# Nanobody edits at a predicted interface with excisionase

The target is excisionase from Alphaproteobacteria, possibly a single domain of the protein.

Target sequence: MPSRLIDIRDLSEQLKVPEKTIRNKLSDGKWPLHPIRIGRCLRWRQSDVDAYIEDLVETSRRLAAGIDEAFR

Starting nanobody binder, numbered sequentially along the chain: QVQLQESGGGLVQPGGSLRLSCAASGRTSVNLAMGWFRQAPGKGREFVASINWSGDDTDYTDSVKGRFTISRDNAKNTMYLQMNNLKPEDTATYYCARSVLAFPSRNPLLYAHWGQGTQVTVSS

Predicted starting complex, target first:
Amino acid sequence: MPSRLIDIRDLSEQLKVPEKTIRNKLSDGKWPLHPIRIGRCLRWRQSDVDAYIEDLVETSRRLAAGIDEAFR
Amino acid sequence: QVQLQESGGGLVQPGGSLRLSCAASGRTSVNLAMGWFRQAPGKGREFVASINWSGDDTDYTDSVKGRFTISRDNAKNTMYLQMNNLKPEDTATYYCARSVLAFPSRNPLLYAHWGQGTQVTVSS
């Protein structure tokens, strides 16, 4: 299936996480989704983001704190 | 999505060693912690060890510290558990799992993906 690439703005909007937080976590090696680096541009496959969101939803159903821990 | 496959289990004498492997396939472009859990018959899954993506943050349950070493080879999408000085109490089915966290966690409910397990039996 074709997979769309999204940028950090799209990722921030979809996850409701500020771009600065994403960049800080990437710098610390703690952001859960590896970007595709195209020059100085950071990209993510939409399908990888969707799969990760489903994992977070499943974890949250089992534990109230699961989503909070993923972004700590 | 992601598939995890354990290997390397078997039958070993007390004091012996085994190296478990966990190969990840599918969606592996993530920076998430992985861990080993074990389950003896009639018991719940017990945390054994966990490791972050870079390998510099590890956690071990007390009963295996100094005997077990967790590691990973990210080029091969494979995590390992080197088990030395094995004891009969280490007998269990060992499972690898991938967390939704970027750092180690002992709580099995924070692991979204699991392998099918590999049996380790330490004969007395």
């Amino acid at each position: 299936m074709p997979s769309r690439l999204i940028d950090i703005r799209d990722l921030s909007e979809q996850l409701k996480v500020p771009e600065k937080t994403i960049r800080n976590k990437l710098s610390d090696g703690k952001w859960p989704l590896h970007p595709i680096r195209i020059g100085r541009c950071l990209r993510w496959r939409q399908s990888d983001v969707d799969a990760y969101i489903e994992d977070l939803v499943e974890t949250s159903r089992r534990l109230a704190a699961g989503i909070d821990e993923a972004f700590r | 999505q992601v598939q995890l496959q354990e290997s390397g289990g078997g039958l070993v004498q007390p004091g012996g060693s085994l190296r478990l492997s966990c190969a990840a396939s599918g969606r592996t472009s993530v920076n998430l912690a992985m861990g080993w859990f074990r389950q003896a018959p009639g018991k719940g899954r017990e945390f054994v060890a966990s490791i972050n993506w870079s390998g510099d943050d590890t956690d071990y349950t007390d009963s295996v510290k100094g005997r077990f070493t967790i590691s990973r080879d990210n080029a091969k999408n494979t995590m390992y558990l080197q088990m030395n000085n094995l004891k009969p109490e280490d007998t269990a089915t060992y499972y690898c799992a991938r967390s939704v966290l970027a750092f180690p966690s002992r709580n099995p409910l924070l692991y979204a993906h699991w392998g099918q397990g590999t049996q380790v039996t330490v004969s007395s």

Nothing here is measured in a laboratory: both the structures and the effect assigned to each edit are computed predictions.

## Variant 1: L32N

If L32N is applied to the binder, predicted binding falls sharply. In the template (the best design so far, here the starting one), L32 of CDR1 rests against target P32 and Y52. With asparagine, the model cannot place the binder reliably. A polar amide is probably a poor partner for these proline and tyrosine rings. The edit is dropped.

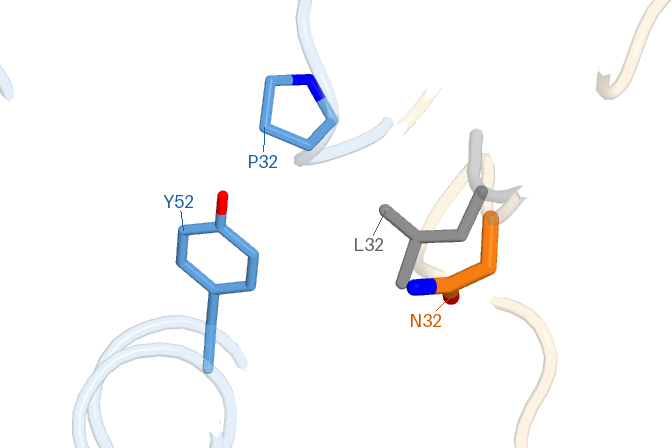
L32N beside target P32 and Y52, with the old side chain in gray, the new one in orange and target residues in blue. Here and below, any dashes link polar atoms that lie close in one sampled model; only those that persist from model to model count as bonds in the text.

## Variant 2: N107D

Binding after N107D is predicted to be weaker. Binder N107, in CDR3, only grazes target L63, and aspartate makes no consistent contact. The edit adds a negative charge, but so marginal a contact does not explain the decline. The template keeps N107.

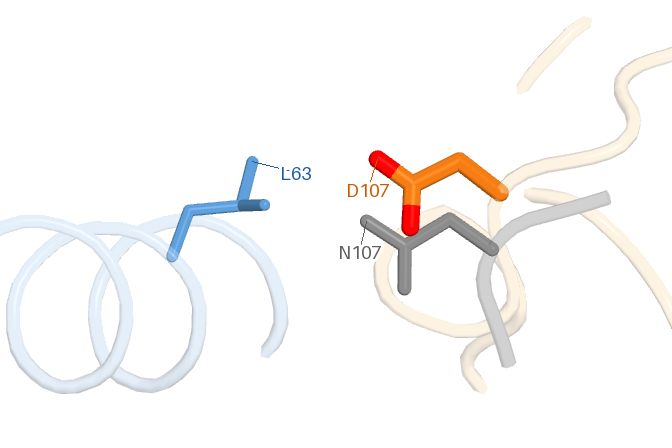
N107D near target L63.

## Variant 3: V30I

Once V30I is made, the binder is expected to grip the target more loosely than the template does. V30, in CDR1, hydrogen-bonds through its backbone to target H34, which lies in a strand. The variant's placement is uncertain. Isoleucine has the same backbone groups, so its extra carbon may disturb how the loop sits. V30 stays.

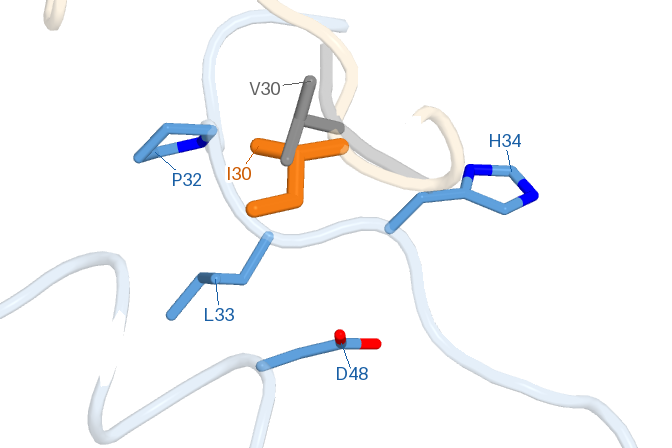
V30I with target P32, L33, H34 and D48.

## Variant 4: R27K and N31P

The complex with the R27K/N31P variant is modelled as much less tightly bound than with the template. Binder R27 hydrogen-bonds to target S47, lies against S47 and A51, and forms a salt bridge with D48. Binder N31 hydrogen-bonds to the backbone of target W31, pairs backbone to backbone with P32 and leans on H34.

No dependable binding geometry emerges. Lysine preserves the charge, whereas proline lacks both the side-chain amide and the backbone NH. This makes N31P the likelier cause, although the pair does not isolate it. Neither edit is kept.

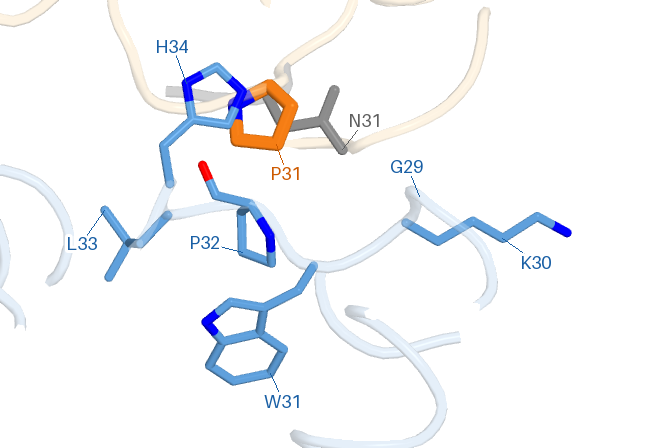
N31P, with the variant overlaid on the template's pose, beside target residues G29 to H34.

## Variant 5: L32W and L109Y

Per the model, binding after L32W and L109Y moves steeply downward. Binder L32 normally meets target P32 and Y52, while L109, in CDR3, touches target L63 and hydrogen-bonds through its backbone to R62. The variant has no trustworthy placement. Either large ring could crowd a site that accommodates leucine, and both edits are discarded.

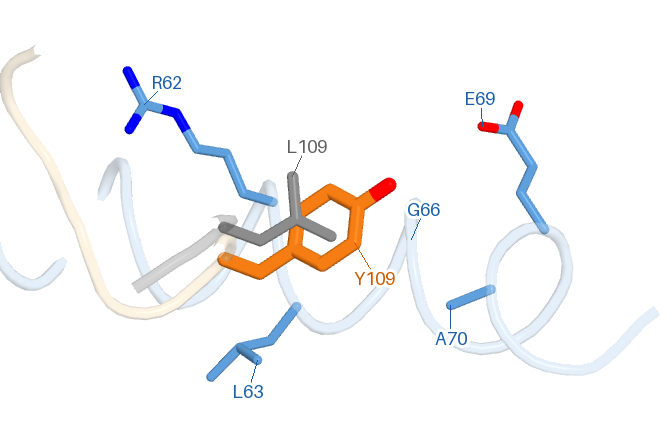
L109Y with target R62, L63, G66, E69 and A70.

## Variant 6: S29T and L110Y

If S29T and L110Y are applied, predicted binding goes up. In CDR1, S29 pairs backbone to backbone with target H34; in this model, T29 instead hydrogen-bonds to target D48, whose carboxylate suits a hydroxyl donor. In CDR3, Y110 lies against target L63 as leucine does, offering a broader surface. Either edit could account for the gain, and both enter the template.

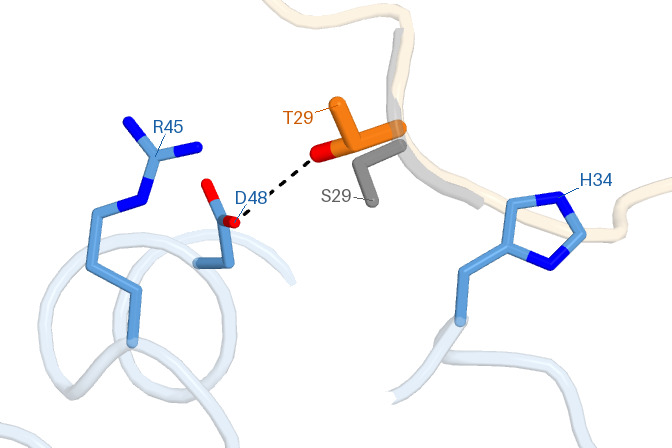
S29T with target H34, R45 and D48.

## Variant 7: W53G

Binding after W53G is predicted to be about the same. Binder W53, in CDR2, rests on target H34, and glycine gives up that contact. Since removing the whole side chain costs so little, the contact appears dispensable. With no gain, the template retains W53.

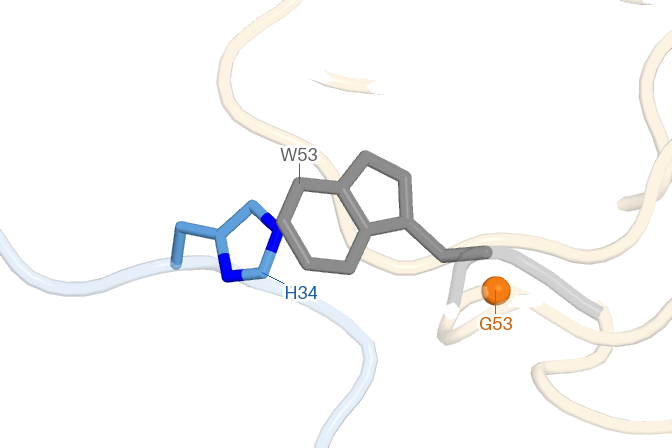
W53G beside target H34.

## Variant 8: N31H and Y110L

Once N31H and Y110L are made, the binder is expected to hold the target far more loosely. In the template, binder N31 hydrogen-bonds to the backbones of target G29, W31 and P32 and lies against P32 and H34. Histidine keeps only the contact with H34. Binder V30 also loses its hydrogen bond to target H34, and W53 no longer rests on that residue.

Y110L restores the starting leucine, which still meets target L63. The disruption therefore points to position 31, where a ring may be unable to stand in for the compact amide, though the reversion could contribute. Both edits are dropped.

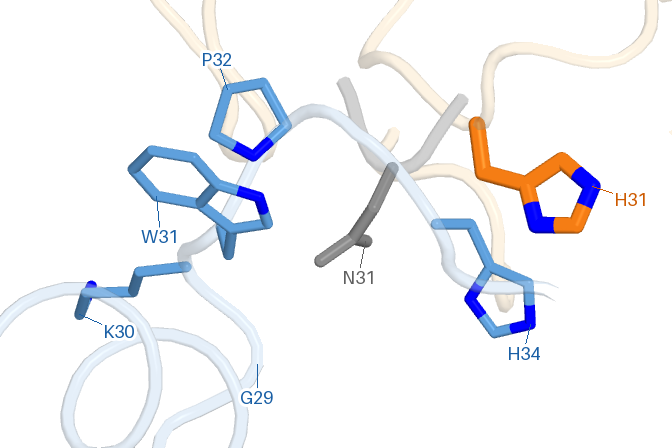
N31H with target G29, K30, W31, P32 and H34.

## Variant 9: A102V

The complex with the A102V variant is predicted to be more tightly bound. Binder A102, in CDR3, contacts target K30, and valine reaches both K30 and P32. Its two additional carbons probably cover more of the nonpolar surface formed by the lysine's carbon chain and the proline ring. V102 joins the template.

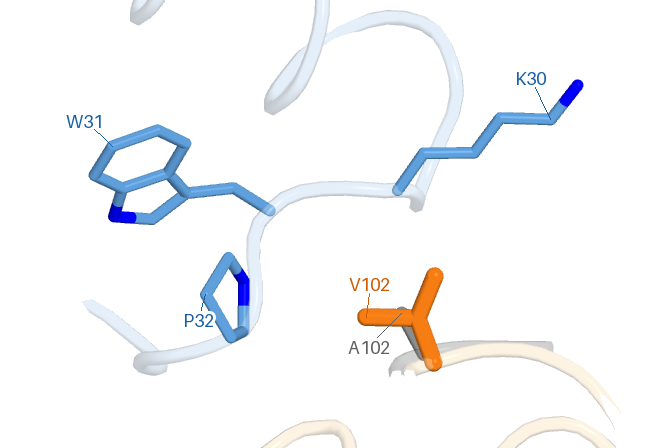
A102V with target K30, W31 and P32.

## Variant 10: T29L and L32D

Per the model, binding after T29L and L32D drops far below that of the template. Here binder T29 both pairs with the backbone of target H34 and hydrogen-bonds to D48. The variant cannot be positioned with confidence. Leucine removes the hydroxyl at position 29, while aspartate brings a charge to the site against target P32 and Y52. The latter echoes L32N, but the effects are not separable, and neither edit is retained.

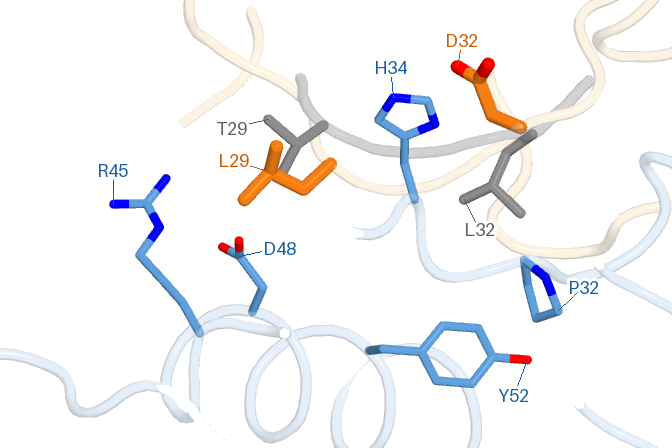
T29L and L32D with target P32, H34, R45, D48 and Y52.

## Variant 11: T29N and F103E

If T29N and F103E are applied, computed binding rises. Binder N29 hydrogen-bonds to the backbone of target H34 and gives up threonine's bond to D48. In CDR3, F103 has no consistent target contact, whereas E103 lies against target K30 and forms a salt bridge with it. An amide suits an exposed backbone and a carboxylate suits lysine, so either could help. Both are carried forward.

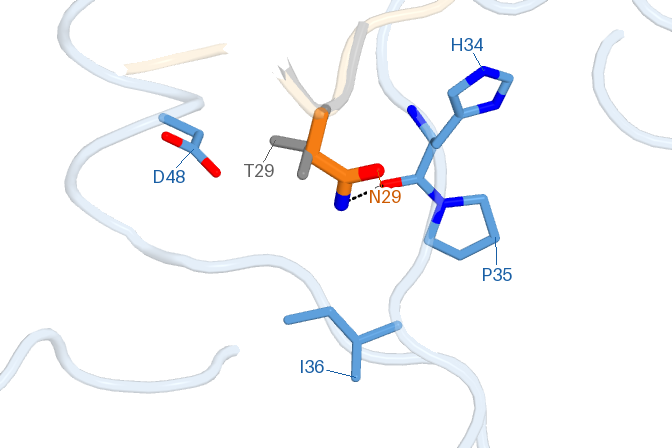
T29N with target H34, P35, I36 and D48.

## Variant 12: N29Y and L32F

Binding after N29Y and L32F is predicted to be much weaker. Binder Y29 exchanges asparagine's hydrogen bond to the backbone of target H34 for one to the backbone of P35, and spreads over H34, P35 and I36. Binder F32 still meets target P32 and Y52, but V100 in CDR3 loses its backbone hydrogen bond to Y52. Despite the added contact, one or both rings may push the loops out of position. The template is unchanged.

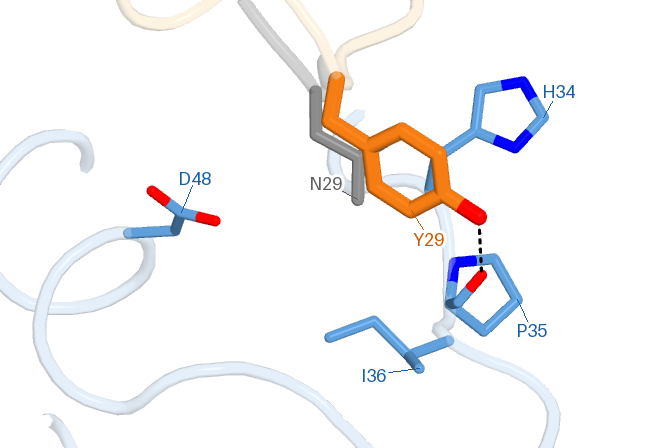
N29Y with target H34, P35, I36 and D48.

## Variant 13: N31D and N107G

Once N31D and N107G are made, the modelled grip is far looser than the template's. Binder D31 keeps the backbone pairing with target P32 and adds a backbone hydrogen bond to H34, but loses the bonds to G29 and W31 and the packing against P32 and H34. Binder G107 gives up a faint contact with target L63. Elsewhere, binder V30 and V100 lose their hydrogen bonds to target H34 and Y52, respectively, while R27 settles against target D48.

Aspartate resembles asparagine in shape but cannot donate side-chain hydrogen bonds to backbone carbonyls. That is a plausible cause, although N107G may also matter. Neither edit is kept.

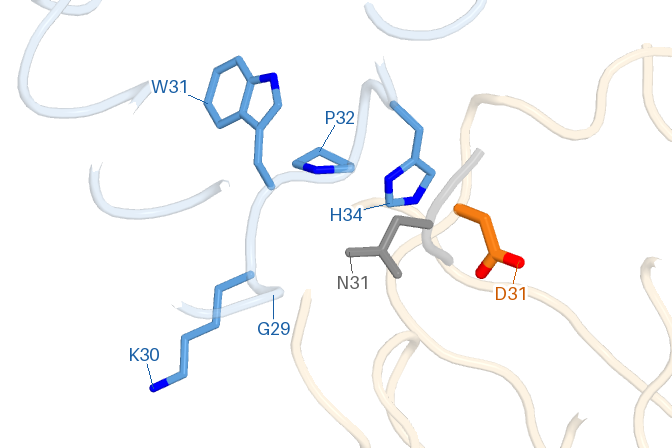
N31D with target G29, K30, W31, P32 and H34.

## Variant 14: R27F

The complex with the R27F variant is predicted to be about as tightly bound as with the template. Binder R27 loses its hydrogen bonds to target S47 and its salt bridge with D48. Phenylalanine instead nestles against target L33, D48, A51 and Y52, and binder N29 gains a backbone pairing with target H34. These new contacts seem to offset the lost ones. R27 stays.

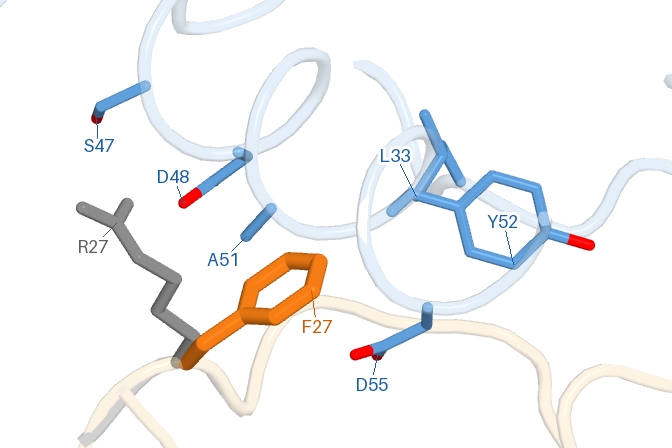
R27F with target L33, S47, D48, A51, Y52 and D55.

## Variant 15: L32M and V102I

Per the model, binding after L32M and V102I moves downward. Both nonpolar replacements keep their target partners: P32 and Y52 for M32, and K30 and P32 for I102. However, binder V100 again loses its hydrogen bond to target Y52. The fit around target P32 may be sensitive to side-chain length and shape. Both edits are set aside.

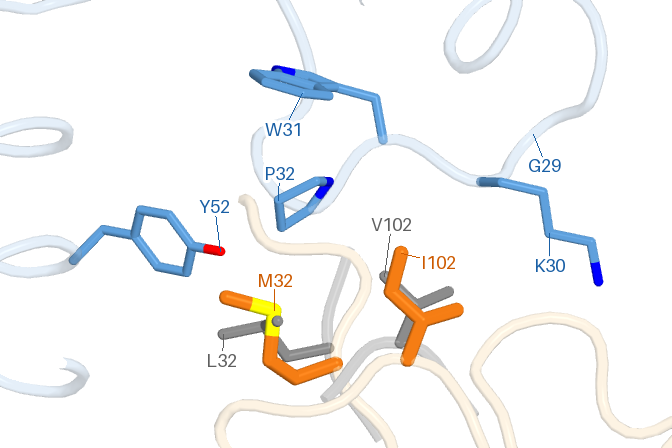
L32M and V102I with target G29, K30, W31, P32 and Y52.

## Variant 16: N29K and V100A

If N29K and V100A are applied, predicted binding goes down. Binder K29 merely brushes target H34, without asparagine's hydrogen bond. Binder V100 hydrogen-bonds to target Y52 and sits against D55, L56 and T59 on a helix, whereas alanine only skims Y52, L56 and T59. Binder L32 also loses contact with target Y52. Both sites are loosened, so either edit could be responsible, and neither is adopted.

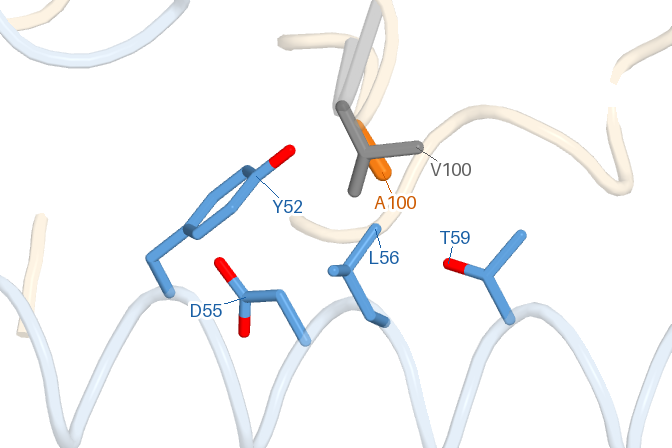
V100A with target Y52, D55, L56 and T59.

## Variant 17: E103V

Binding after E103V is expected to be essentially the same. Binder V103 makes no lasting target contact, so the salt bridge with target K30 is gone. That bridge appears to contribute little, suggesting that the gain in variant 11 comes from T29N or from removing phenylalanine. The template keeps E103.

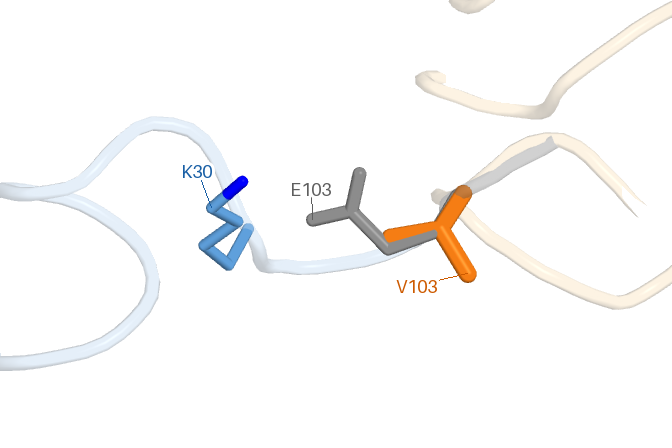
E103V beside target K30.

## Variant 18: R27K

Once R27K is made, the binder is predicted to grip about as tightly as the template does. Lysine retains the salt bridge with target D48 and both the packing and a hydrogen bond with S47, losing only the bond to the S47 backbone. This tolerance supports N31P as the main cause of the decline in variant 4, although the template has changed since. R27 is retained.

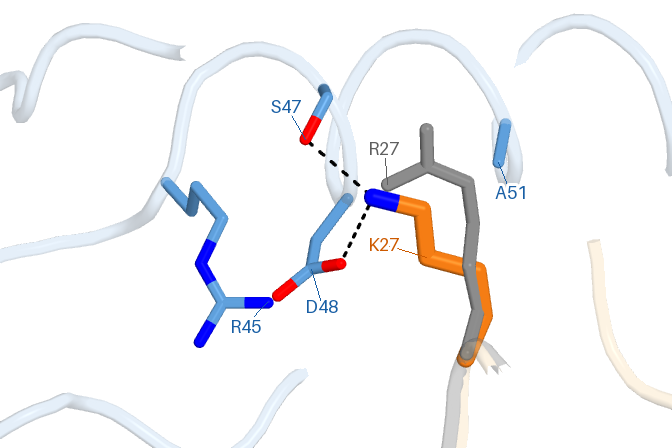
R27K with target R45, S47, D48 and A51.

## Final design and target preferences

The best design is variant 11, which carries S29N, A102V, F103E and L110Y relative to the start. Its interface is modelled with confidence, and its predicted binding is far stronger than that of the starting binder.

Final sequence: QVQLQESGGGLVQPGGSLRLSCAASGRTNVNLAMGWFRQAPGKGREFVASINWSGDDTDYTDSVKGRFTISRDNAKNTMYLQMNNLKPEDTATYYCARSVLVEPSRNPLYYAHWGQGTQVTVSS

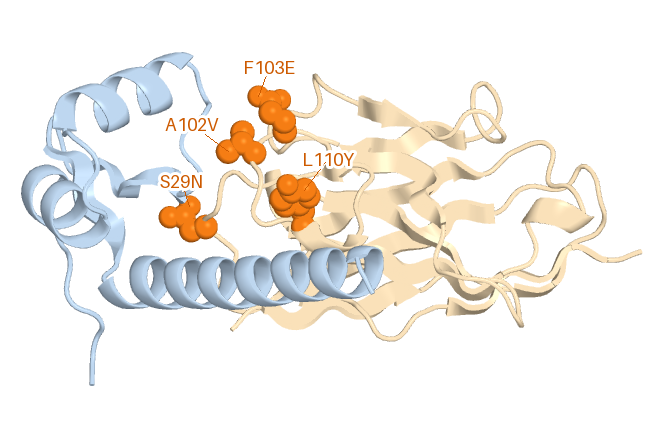
The final complex, with the target in pale blue, the binder in pale orange and side chains that differ from the start as orange spheres.

The predictions favor a closely fitted CDR1 along target G29 to H34. In the binder, this means a compact polar residue such as asparagine at 29, valine at 30, asparagine at 31 to hydrogen-bond to the target backbone, and leucine at 32 against target P32 and Y52. In CDR3, they favor valine at 100 against the helix bearing target Y52 to T59, and valine at 102 against target K30 and P32. Binder residues 109 to 113 complete the interface at target D55, R62 and L63, with leucine at 109 and tyrosine at 110 offering suitable nonpolar surfaces, though neither is tested alone.

Binder positions 27, 53 and 103 are more permissive, and each loses a salt bridge or ring contact at little predicted cost. The models argue against isoleucine at 30, aspartate at 107, and asparagine at 32. On the less direct evidence of paired edits, they also disfavor other replacements of L32, any tested replacement of N31, large side chains at 29 and a smaller one at 100.